The target is a transposase IS4-like domain-containing protein from Gammaproteobacteria.

Target sequence: MAHLVIDATGLKVYGEGEWKIRKHGKEKRRVWRKLHLAVDAATHAIVAAEVSLETVGDNEVLPTLLNPLRRKIEQVSADGAYDTRACYTLLQKKGIKATIPPRKNAAFWKKGYPRNEAVAALKAGELEQWKKDSGYHQRSIAETAMYRFKQLIGPKLSLRSYNAQVGEILAGVKVMNKVIGLGMPIRQAVN

Starting minibinder: MLSWDELTKKAREISKKYGDVYLAEAILIVLLAELIGKVKAKLFTIDGEEVEVEFEMEDAEKNSEEYKKKVKELEELLKEVNKDFKEGFKKKR

Here is the predicted structure of the unmutated complex.
């Protein structure tokens, strides 16, 4: 049974957008894509990865990350961007415990939704205790994975087409998982 | 075995030497060279050019039965990665 932690980070698209910004000063913003990761909390392996346009909500990608997976998943932890009915419905159908903090203005949903427990904690001023009790802190493993990906593979996507960028990300994930499987540590501080 | 920082450093040196080879591929070259000493392979640059990369490690551990499985896995992974990049550049046509 796996506990997956989910998050997203921005990746720059190399080339045309970046060149235009430098040539025309600050007229154009950089072109970005989102890298979405599902990381196994115990092994630190990236078990799913997806690229999206920056305007796609993080919550919209959750089915794409989870549906192809063939492992048994006990729990998913994700930030408040995933606090949506669609995400909870997907997780409930798969029998997965959702560890997703409610958004700041969250209201209760219909009776029976497990999310209501988290909303009750929010309204009672007990959300931080709920996070500790649920193991939400393990989400930092996804932040570490994104950092490692950028350090090892690089922060930029080189191919221009969307489908090519997906392939570029998947290649990087395969290599990173191989390095992790070899037991290579990040540089240690030694006194 | 190389540390993460050493692996990354060597991979970046290869990448720059051959005209910005994808770091994912350069990393595989260093990992293979650590096991078999010298690696020669055709890789892709970020501009879509195919270049022949040669890299050698002086301290490589060679001819170990324990390493033969790792070498096969890394070679298969390199083939997969090259296929992914080749298909990515093909779609731009």
């Amino acid at each position: 049974m796996a506990h997956l932690v989910i998050d997203a980070t921005g990746l720059k698209v190399y080339g045309e957008g970046e060149w235009k910004i430098r040539k025309h000063g600050k007229e154009k913003r950089r072109v970005w894509r989102k890298l979405h990761l599902a990381v196994d909390a115990a092994t630190h392996a990236i078990v799913a990865a997806e690229v999206s346009l920056e305007t796609v909500g993080d919550n919209e990608v959750l089915p794409t990350l989870l549906n192809p997976l063939r492992r048994k998943i006990e729990q998913v932890s994700a930030d408040g961007a995933y606090d949506t009915r669609a995400c909870y419905t997907l997780l409930q159908k798969k029998g997965i415990k959702a560890t997703i903090p409610p958004r700041k203005n969250a209201a209760f949903w219909k009776k029976g939704y497990p999310r209501n427990e988290a909303v009750a904690a929010l309204k009672a001023g007990e959300l931080e205790q709920w996070k500790k009790d649920s193991g939400y802190h393990q989400r930092s493993i996804a932040e570490t994975a994104m950092y490692r990906f950028k350090q090892l593979i690089g922060p930029k996507l080189s191919l221009r087409s969307y489908n090519a960028q997906v392939g570029e990300i998947l290649a990087g994930v395969k290599v990173m998982n191989k390095v992790i499987g070899l037991g290579m540590p990040i540089r240690q501080a030694v006194n | 075995m190389l540390s993460w920082d050493e692996l990354t450093k060597k991979a970046r040196e290869i990448s720059k030497k051959y005209g910005d080879v994808y770091l994912a591929e350069a990393i595989l070259i260093v990992l293979l060279a650590e096991l078999i000493g010298k690696v020669k392979a055709k890789l892709f640059t970020i501009d879509g050019e195919e270049v022949e990369v040669e890299f050698e490690m002086e301290d490589a551990e060679k001819n170990s039965e324990e390493y033969k499985k790792k070498v096969k896995e890394l070679e298969e992974l390199l083939k997969e990665v090259n296929k992914d990049f080749k298909e990515g550049f093909k779609k731009k046509r």

All structures and binding effects described here were predicted by computation, and none was measured in a laboratory.

## Glu34 to His

Changing Glu34 to His in the binder's second helix left predicted affinity about the same. Neither side chain made a lasting contact with the target, which probably explains the tolerance. Elsewhere, binder Met1 and Leu7 lost contact with target Leu182 and Met184, respectively, at no evident cost. The starting design remained the reference, meaning the best design so far.

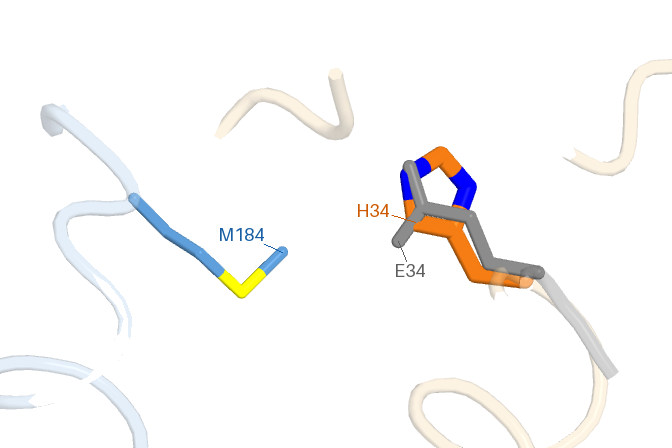
Glu34 to His is shown with the old side chain in gray, the new one in orange and target Met184 in blue. Each close-up shows one of several predicted models, with close polar atoms joined by dashes; the description keeps to bonds found in a majority of the models.

## Leu74 to Tyr and Val81 to Trp

A variant combining Leu74 to Tyr and Val81 to Trp, both in helix 3, was far less likely to bind, by the model. Leu74 had rested against target Lys178, and Val81 against target Ala171. The variant could not be placed reliably, so its contacts are unknown. Two bulky rings may have crowded this face, but neither can be blamed individually.

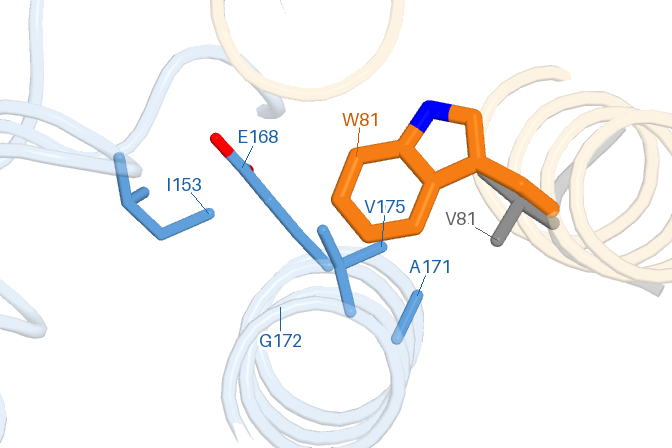
Val81 to Trp is shown with target Ile153, Glu168, Ala171, Gly172 and Val175.

## Arg12 to Lys

With Arg12 changed to Lys in helix 1, the design ranked level with the reference. Arginine had hydrogen-bonded to the backbone of target Gln151, whereas lysine only grazed that residue, and binder Leu7 lost contact with target Met184. The hydrogen bond apparently counted for little in this background. Arg12 stayed.

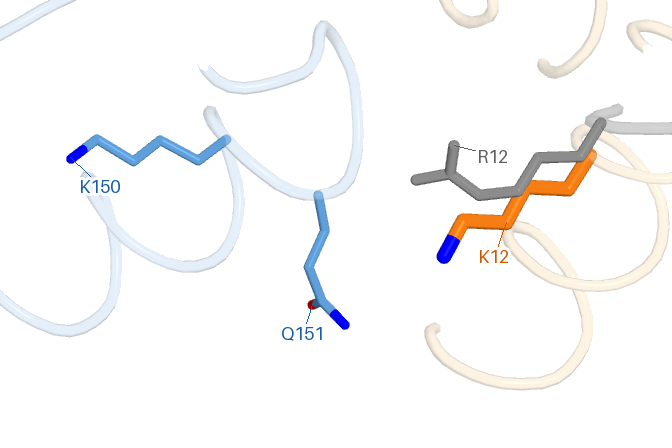
Arg12 to Lys is shown with target Lys150 and Gln151.

## Leu74 to Pro

Substituting Leu74 to Pro lowered predicted affinity. Leucine had lain against target Lys178, and no dependable binding arrangement emerged for the variant. Proline lacks the backbone NH needed for helical hydrogen bonding, so distortion of helix 3 is a plausible cause.

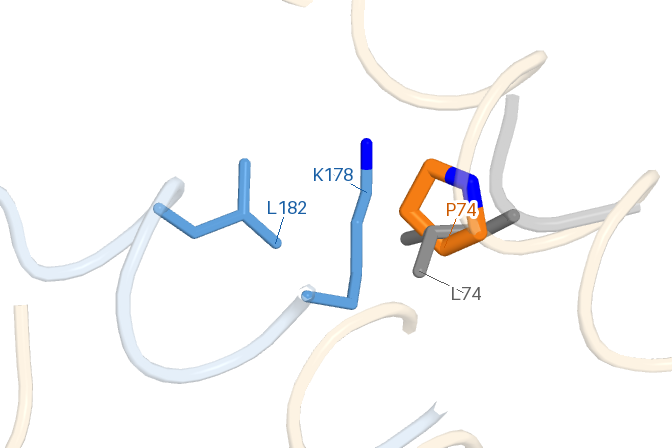
Leu74 to Pro is shown with target Lys178 and Leu182.

## Glu73 to Asp and Phe85 to Tyr

Together, Glu73 to Asp and Phe85 to Tyr in helix 3 made the modelled interaction stronger. The shorter Asp73 kept the salt bridge to target Lys178. Phe85 had touched target Glu168 and Ala171, while Tyr85 touched only Glu168. These contacts do not explain the gain, and neither substitution was tested alone. Both were carried into the new reference.

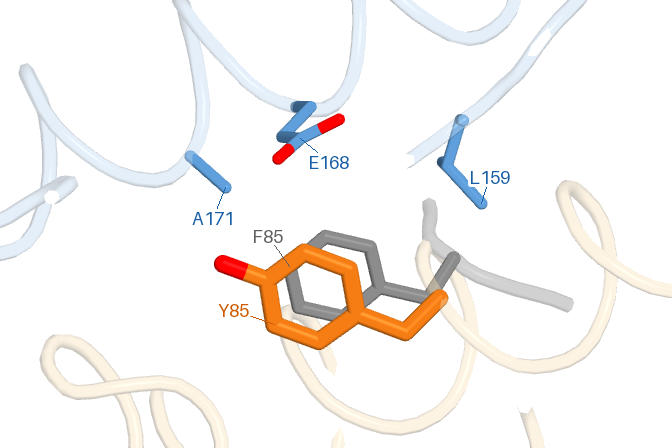
Phe85 to Tyr is shown with target Leu159, Glu168 and Ala171.

## Leu23 to Arg

When Leu23 was changed to Arg in helix 2, predicted affinity increased. Leucine had leaned on target Leu152, while arginine lay against target Ile153 and hydrogen-bonded to the backbone of target Gln151. Its long aliphatic stem and polar tip seem suited to a spot where hydrophobic side chains adjoin an available backbone carbonyl.

Other contacts appeared too: binder Trp4 reached target Ile180, binder Leu7 met target Leu152, and binder Arg12 gained a hydrogen bond to target Gln151. Although binder Asp73 lost its salt bridge to target Lys178, this variant became the reference.

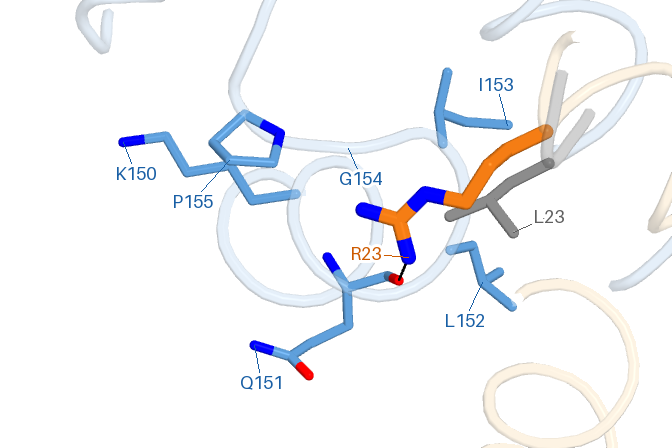
Leu23 to Arg is shown with the target stretch from Lys150 to Pro155.

## Leu28 to Val

The Leu28 to Val variant ranked lower than the reference. Both side chains contacted target Val175 from helix 2, and binder Asp73 even regained its salt bridge to target Lys178, so the contacts offer no clear cause. Valine is shorter and less favorable in helices, which may have loosened the fit.

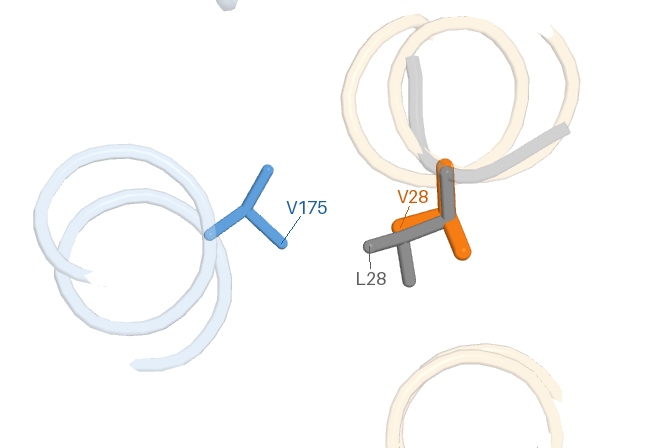
Leu28 to Val is shown with target Val175.

## Leu74 to Tyr

On its own, Leu74 to Tyr weakened the modelled interaction. The ring still met target Lys178, as leucine had. Further away, binder Tyr22 gained contact with target Ser158 and binder Trp4 lost target Ile180, suggesting that the interface adjusted around the larger residue. Tyr74 may therefore have contributed to the earlier loss alongside Trp81, although the background differed.

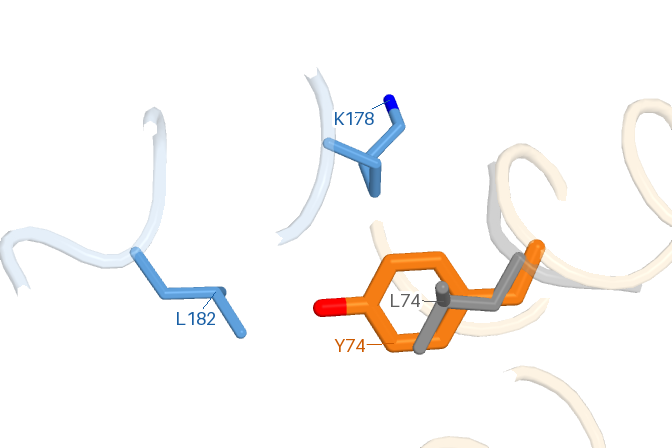
Leu74 to Tyr is shown with target Lys178 and Leu182.

## Lys92 to Thr

Changing Lys92 to Thr, near the end of helix 3, made no appreciable difference to predicted affinity. Lysine had no persistent partner, while threonine settled against target Arg160 and Ser161. Contacts at this edge seemingly added little, and the substitution was not kept.

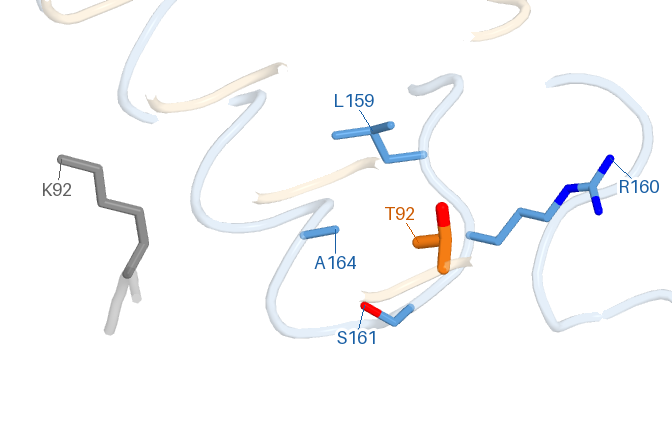
Lys92 to Thr is shown with target Leu159, Arg160, Ser161 and Ala164, with the old binder superimposed on the new pose.

## Leu77 to Tyr

Substituting Leu77 to Tyr in helix 3 made the design less likely to bind, by the model. Leucine had sat against target Val175 and Lys178. Tyrosine kept both, added target Lys174 and hydrogen-bonded to the backbone of target Ala171. Binder Asp73 regained its salt bridge to target Lys178, but binder Glu80 lost its own to target Lys174. That loss, or the strain of fitting a ring here, may have outweighed the added contacts.

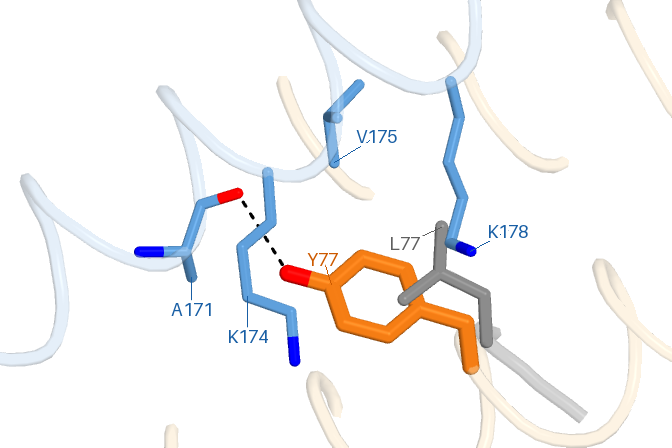
Leu77 to Tyr is shown with target Ala171, Lys174, Val175 and Lys178.

## Leu74 to Val and Glu80 to Asn

With Leu74 to Val and Glu80 to Asn combined in helix 3, predicted affinity was lower. Valine preserved the contact with target Lys178, but neutral Asn80 gave up the salt bridge to target Lys174 and found no stable replacement. A new contact between binder Thr8 and target Gln151 did not compensate. The missing charge pair, the shorter side chain at 74, or both could be responsible.

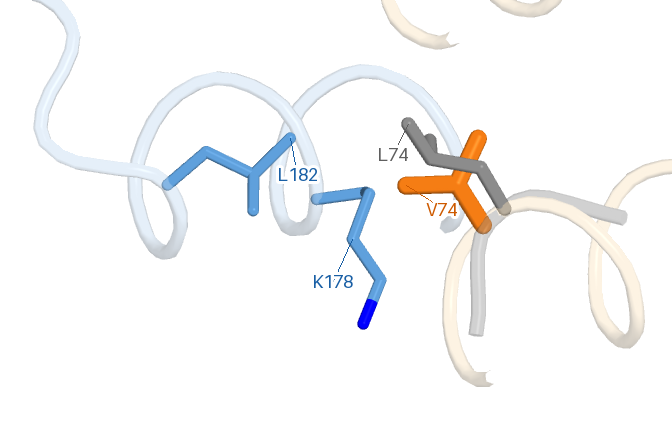
Leu74 to Val is shown with target Lys178 and Leu182.

## Gly88 to Ser

After Gly88 was changed to Ser in helix 3, the modelled interaction got weaker. Glycine had only brushed target Ala164, and serine made fuller contact with it. The helix may pass so close to the target here that even a small polar side chain is awkward to accommodate.

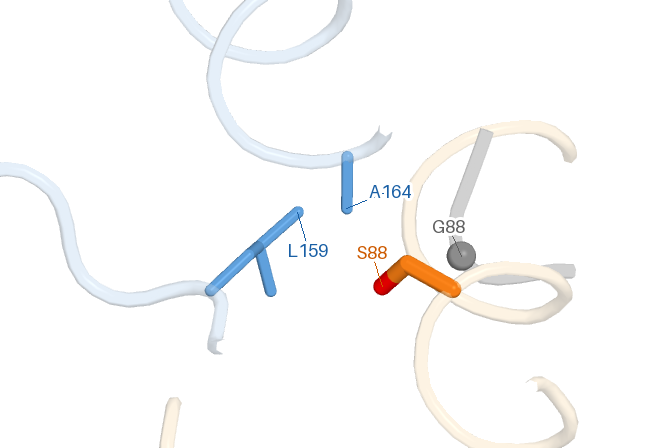
Gly88 to Ser is shown with target Leu159 and Ala164.

## Leu77 to Lys

The Leu77 to Lys substitution decreased predicted affinity sharply. Leucine's contacts with target Val175 and Lys178 disappeared, the new lysine scarcely reached target Lys174, and the binder shifted on the target. A positive charge near two target lysines probably added repulsion to the loss of hydrophobic packing.

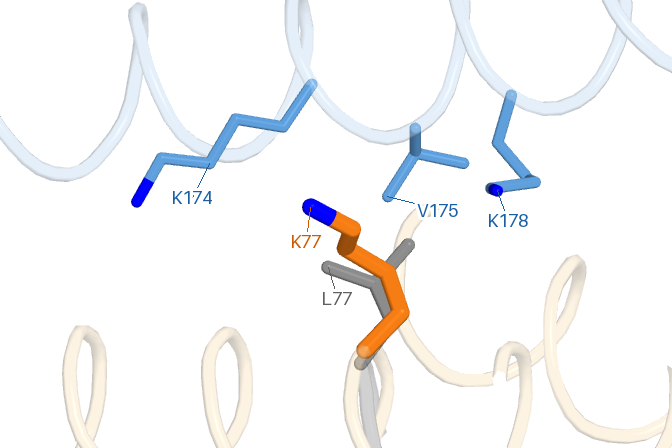
Leu77 to Lys is shown with target Lys174, Val175 and Lys178.

## Arg23 to Pro and Phe89 to Lys

A variant carrying Arg23 to Pro in helix 2 and Phe89 to Lys in helix 3 ranked far lower. Proline still touched target Ile153 but could not donate a hydrogen bond to the backbone of target Gln151, and binder Arg12 also lost a hydrogen bond to that residue. Lys89 remained against target Leu159, though it is presumably a poorer partner for leucine than phenylalanine was. Both substitutions may have contributed.

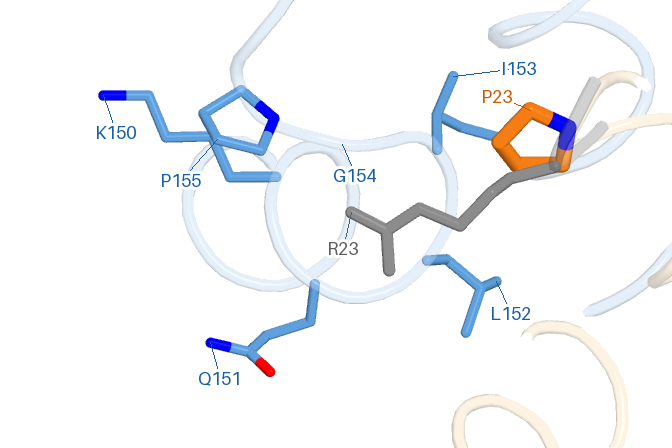
Arg23 to Pro is shown with the target stretch from Lys150 to Pro155.

## Trp4 to Phe and Arg23 to Pro

Pairing Trp4 to Phe with Arg23 to Pro gave lower predicted affinity. From helix 1, tryptophan had spanned target Arg148, Leu152, Met176, Val179, Ile180, Met184 and Ile186. The smaller phenylalanine reached only target Arg148, Gln151 and Leu152, giving up much of that hydrophobic patch. Pro23 again kept target Ile153 and lost the backbone hydrogen bond. Since proline was never tested alone at 23, the cost of the smaller ring could not be separated out.

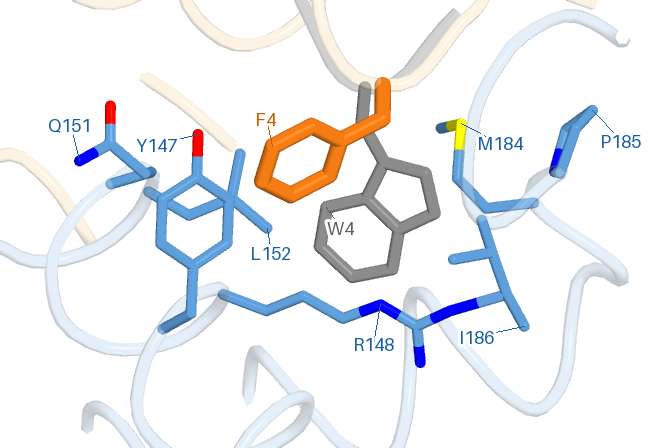
Trp4 to Phe is shown with target Tyr147, Arg148, Gln151, Leu152, Met184, Pro185 and Ile186.

## Leu77 to Asp

Changing Leu77 to Asp left the design less likely to bind, by the model. Aspartate formed a salt bridge with target Lys178 but lost leucine's contact with target Val175. Elsewhere, binder Trp4 lost target Ile180 and Met184, while binder Lys92 gained target Arg160. The complementary charge may explain why aspartate cost less than lysine, but all three substitutions at 77 pointed to a preference for a medium-sized aliphatic side chain.

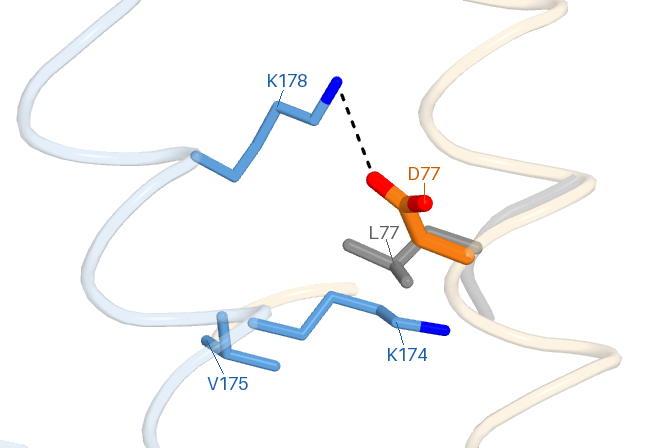
Leu77 to Asp is shown with target Lys174, Val175 and Lys178.

## Asp84 to Val

With Asp84 changed to Val in helix 3, predicted affinity was higher. Aspartate had formed a salt bridge with target Lys174 in the starting design but had no lasting partner in the reference. Valine nestled against target Gly167. Glycine leaves the target's helical backbone exposed, and a compact nonpolar group probably covered it better than an unpaired carboxylate. The substitution was kept.

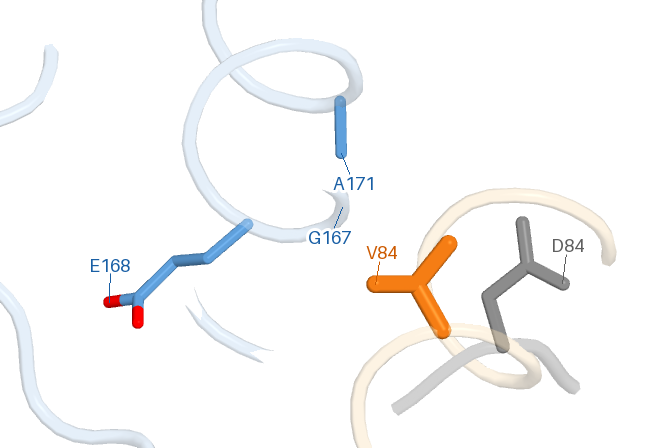
Asp84 to Val is shown with target Gly167, Glu168 and Ala171.

## What the predictions favor

The best design carried Leu23 to Arg, Glu73 to Asp, Asp84 to Val and Phe85 to Tyr. It ranked far higher than the start, and its interface was predicted with confidence.

Final sequence: MLSWDELTKKAREISKKYGDVYRAEAILIVLLAELIGKVKAKLFTIDGEEVEVEFEMEDAEKNSEEYKKKVKDLEELLKEVNKVYKEGFKKKR

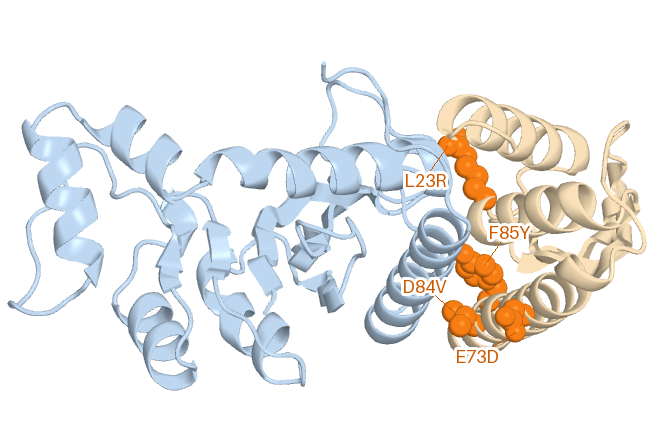
The final complex is shown with the target in pale blue, the binder in pale orange and the side chains that differ from the start as orange spheres.

The predictions favored a closely fitted hydrophobic face against the target helix that carries Gly167 through Leu182. On the binder, that meant leucine at 28, 74 and 77, valine at 84, and glycine at 88, with the small Val81 retained opposite target Ala171. Binder Trp4 covered the broad patch around target Leu152, Val179 and Met184, while binder Tyr85 and Phe89 met target Leu159. Large aromatics seemed appropriate at those positions, although they, like 81, were changed only in pairs.

Among polar residues, the clearest preference was for arginine at binder position 23, beside target Ile153. Its backbone hydrogen bond was absent from the final model, so that bond may not be the whole explanation. Binder Arg12 bonded to target Gln151 but had earlier tolerated lysine, and an acid at binder position 80 is probably worth keeping opposite target Lys174. Binder positions 34 and 92 were indifferent to the substitutions tried.

The predictions argued against proline in the contacting helices, tyrosine at 74 or 77, either charge at 77, valine at 28 and serine at 88. Extra contacts alone did not reliably raise predicted affinity, and matching each side chain's size and polarity to the surface opposite appeared to matter more.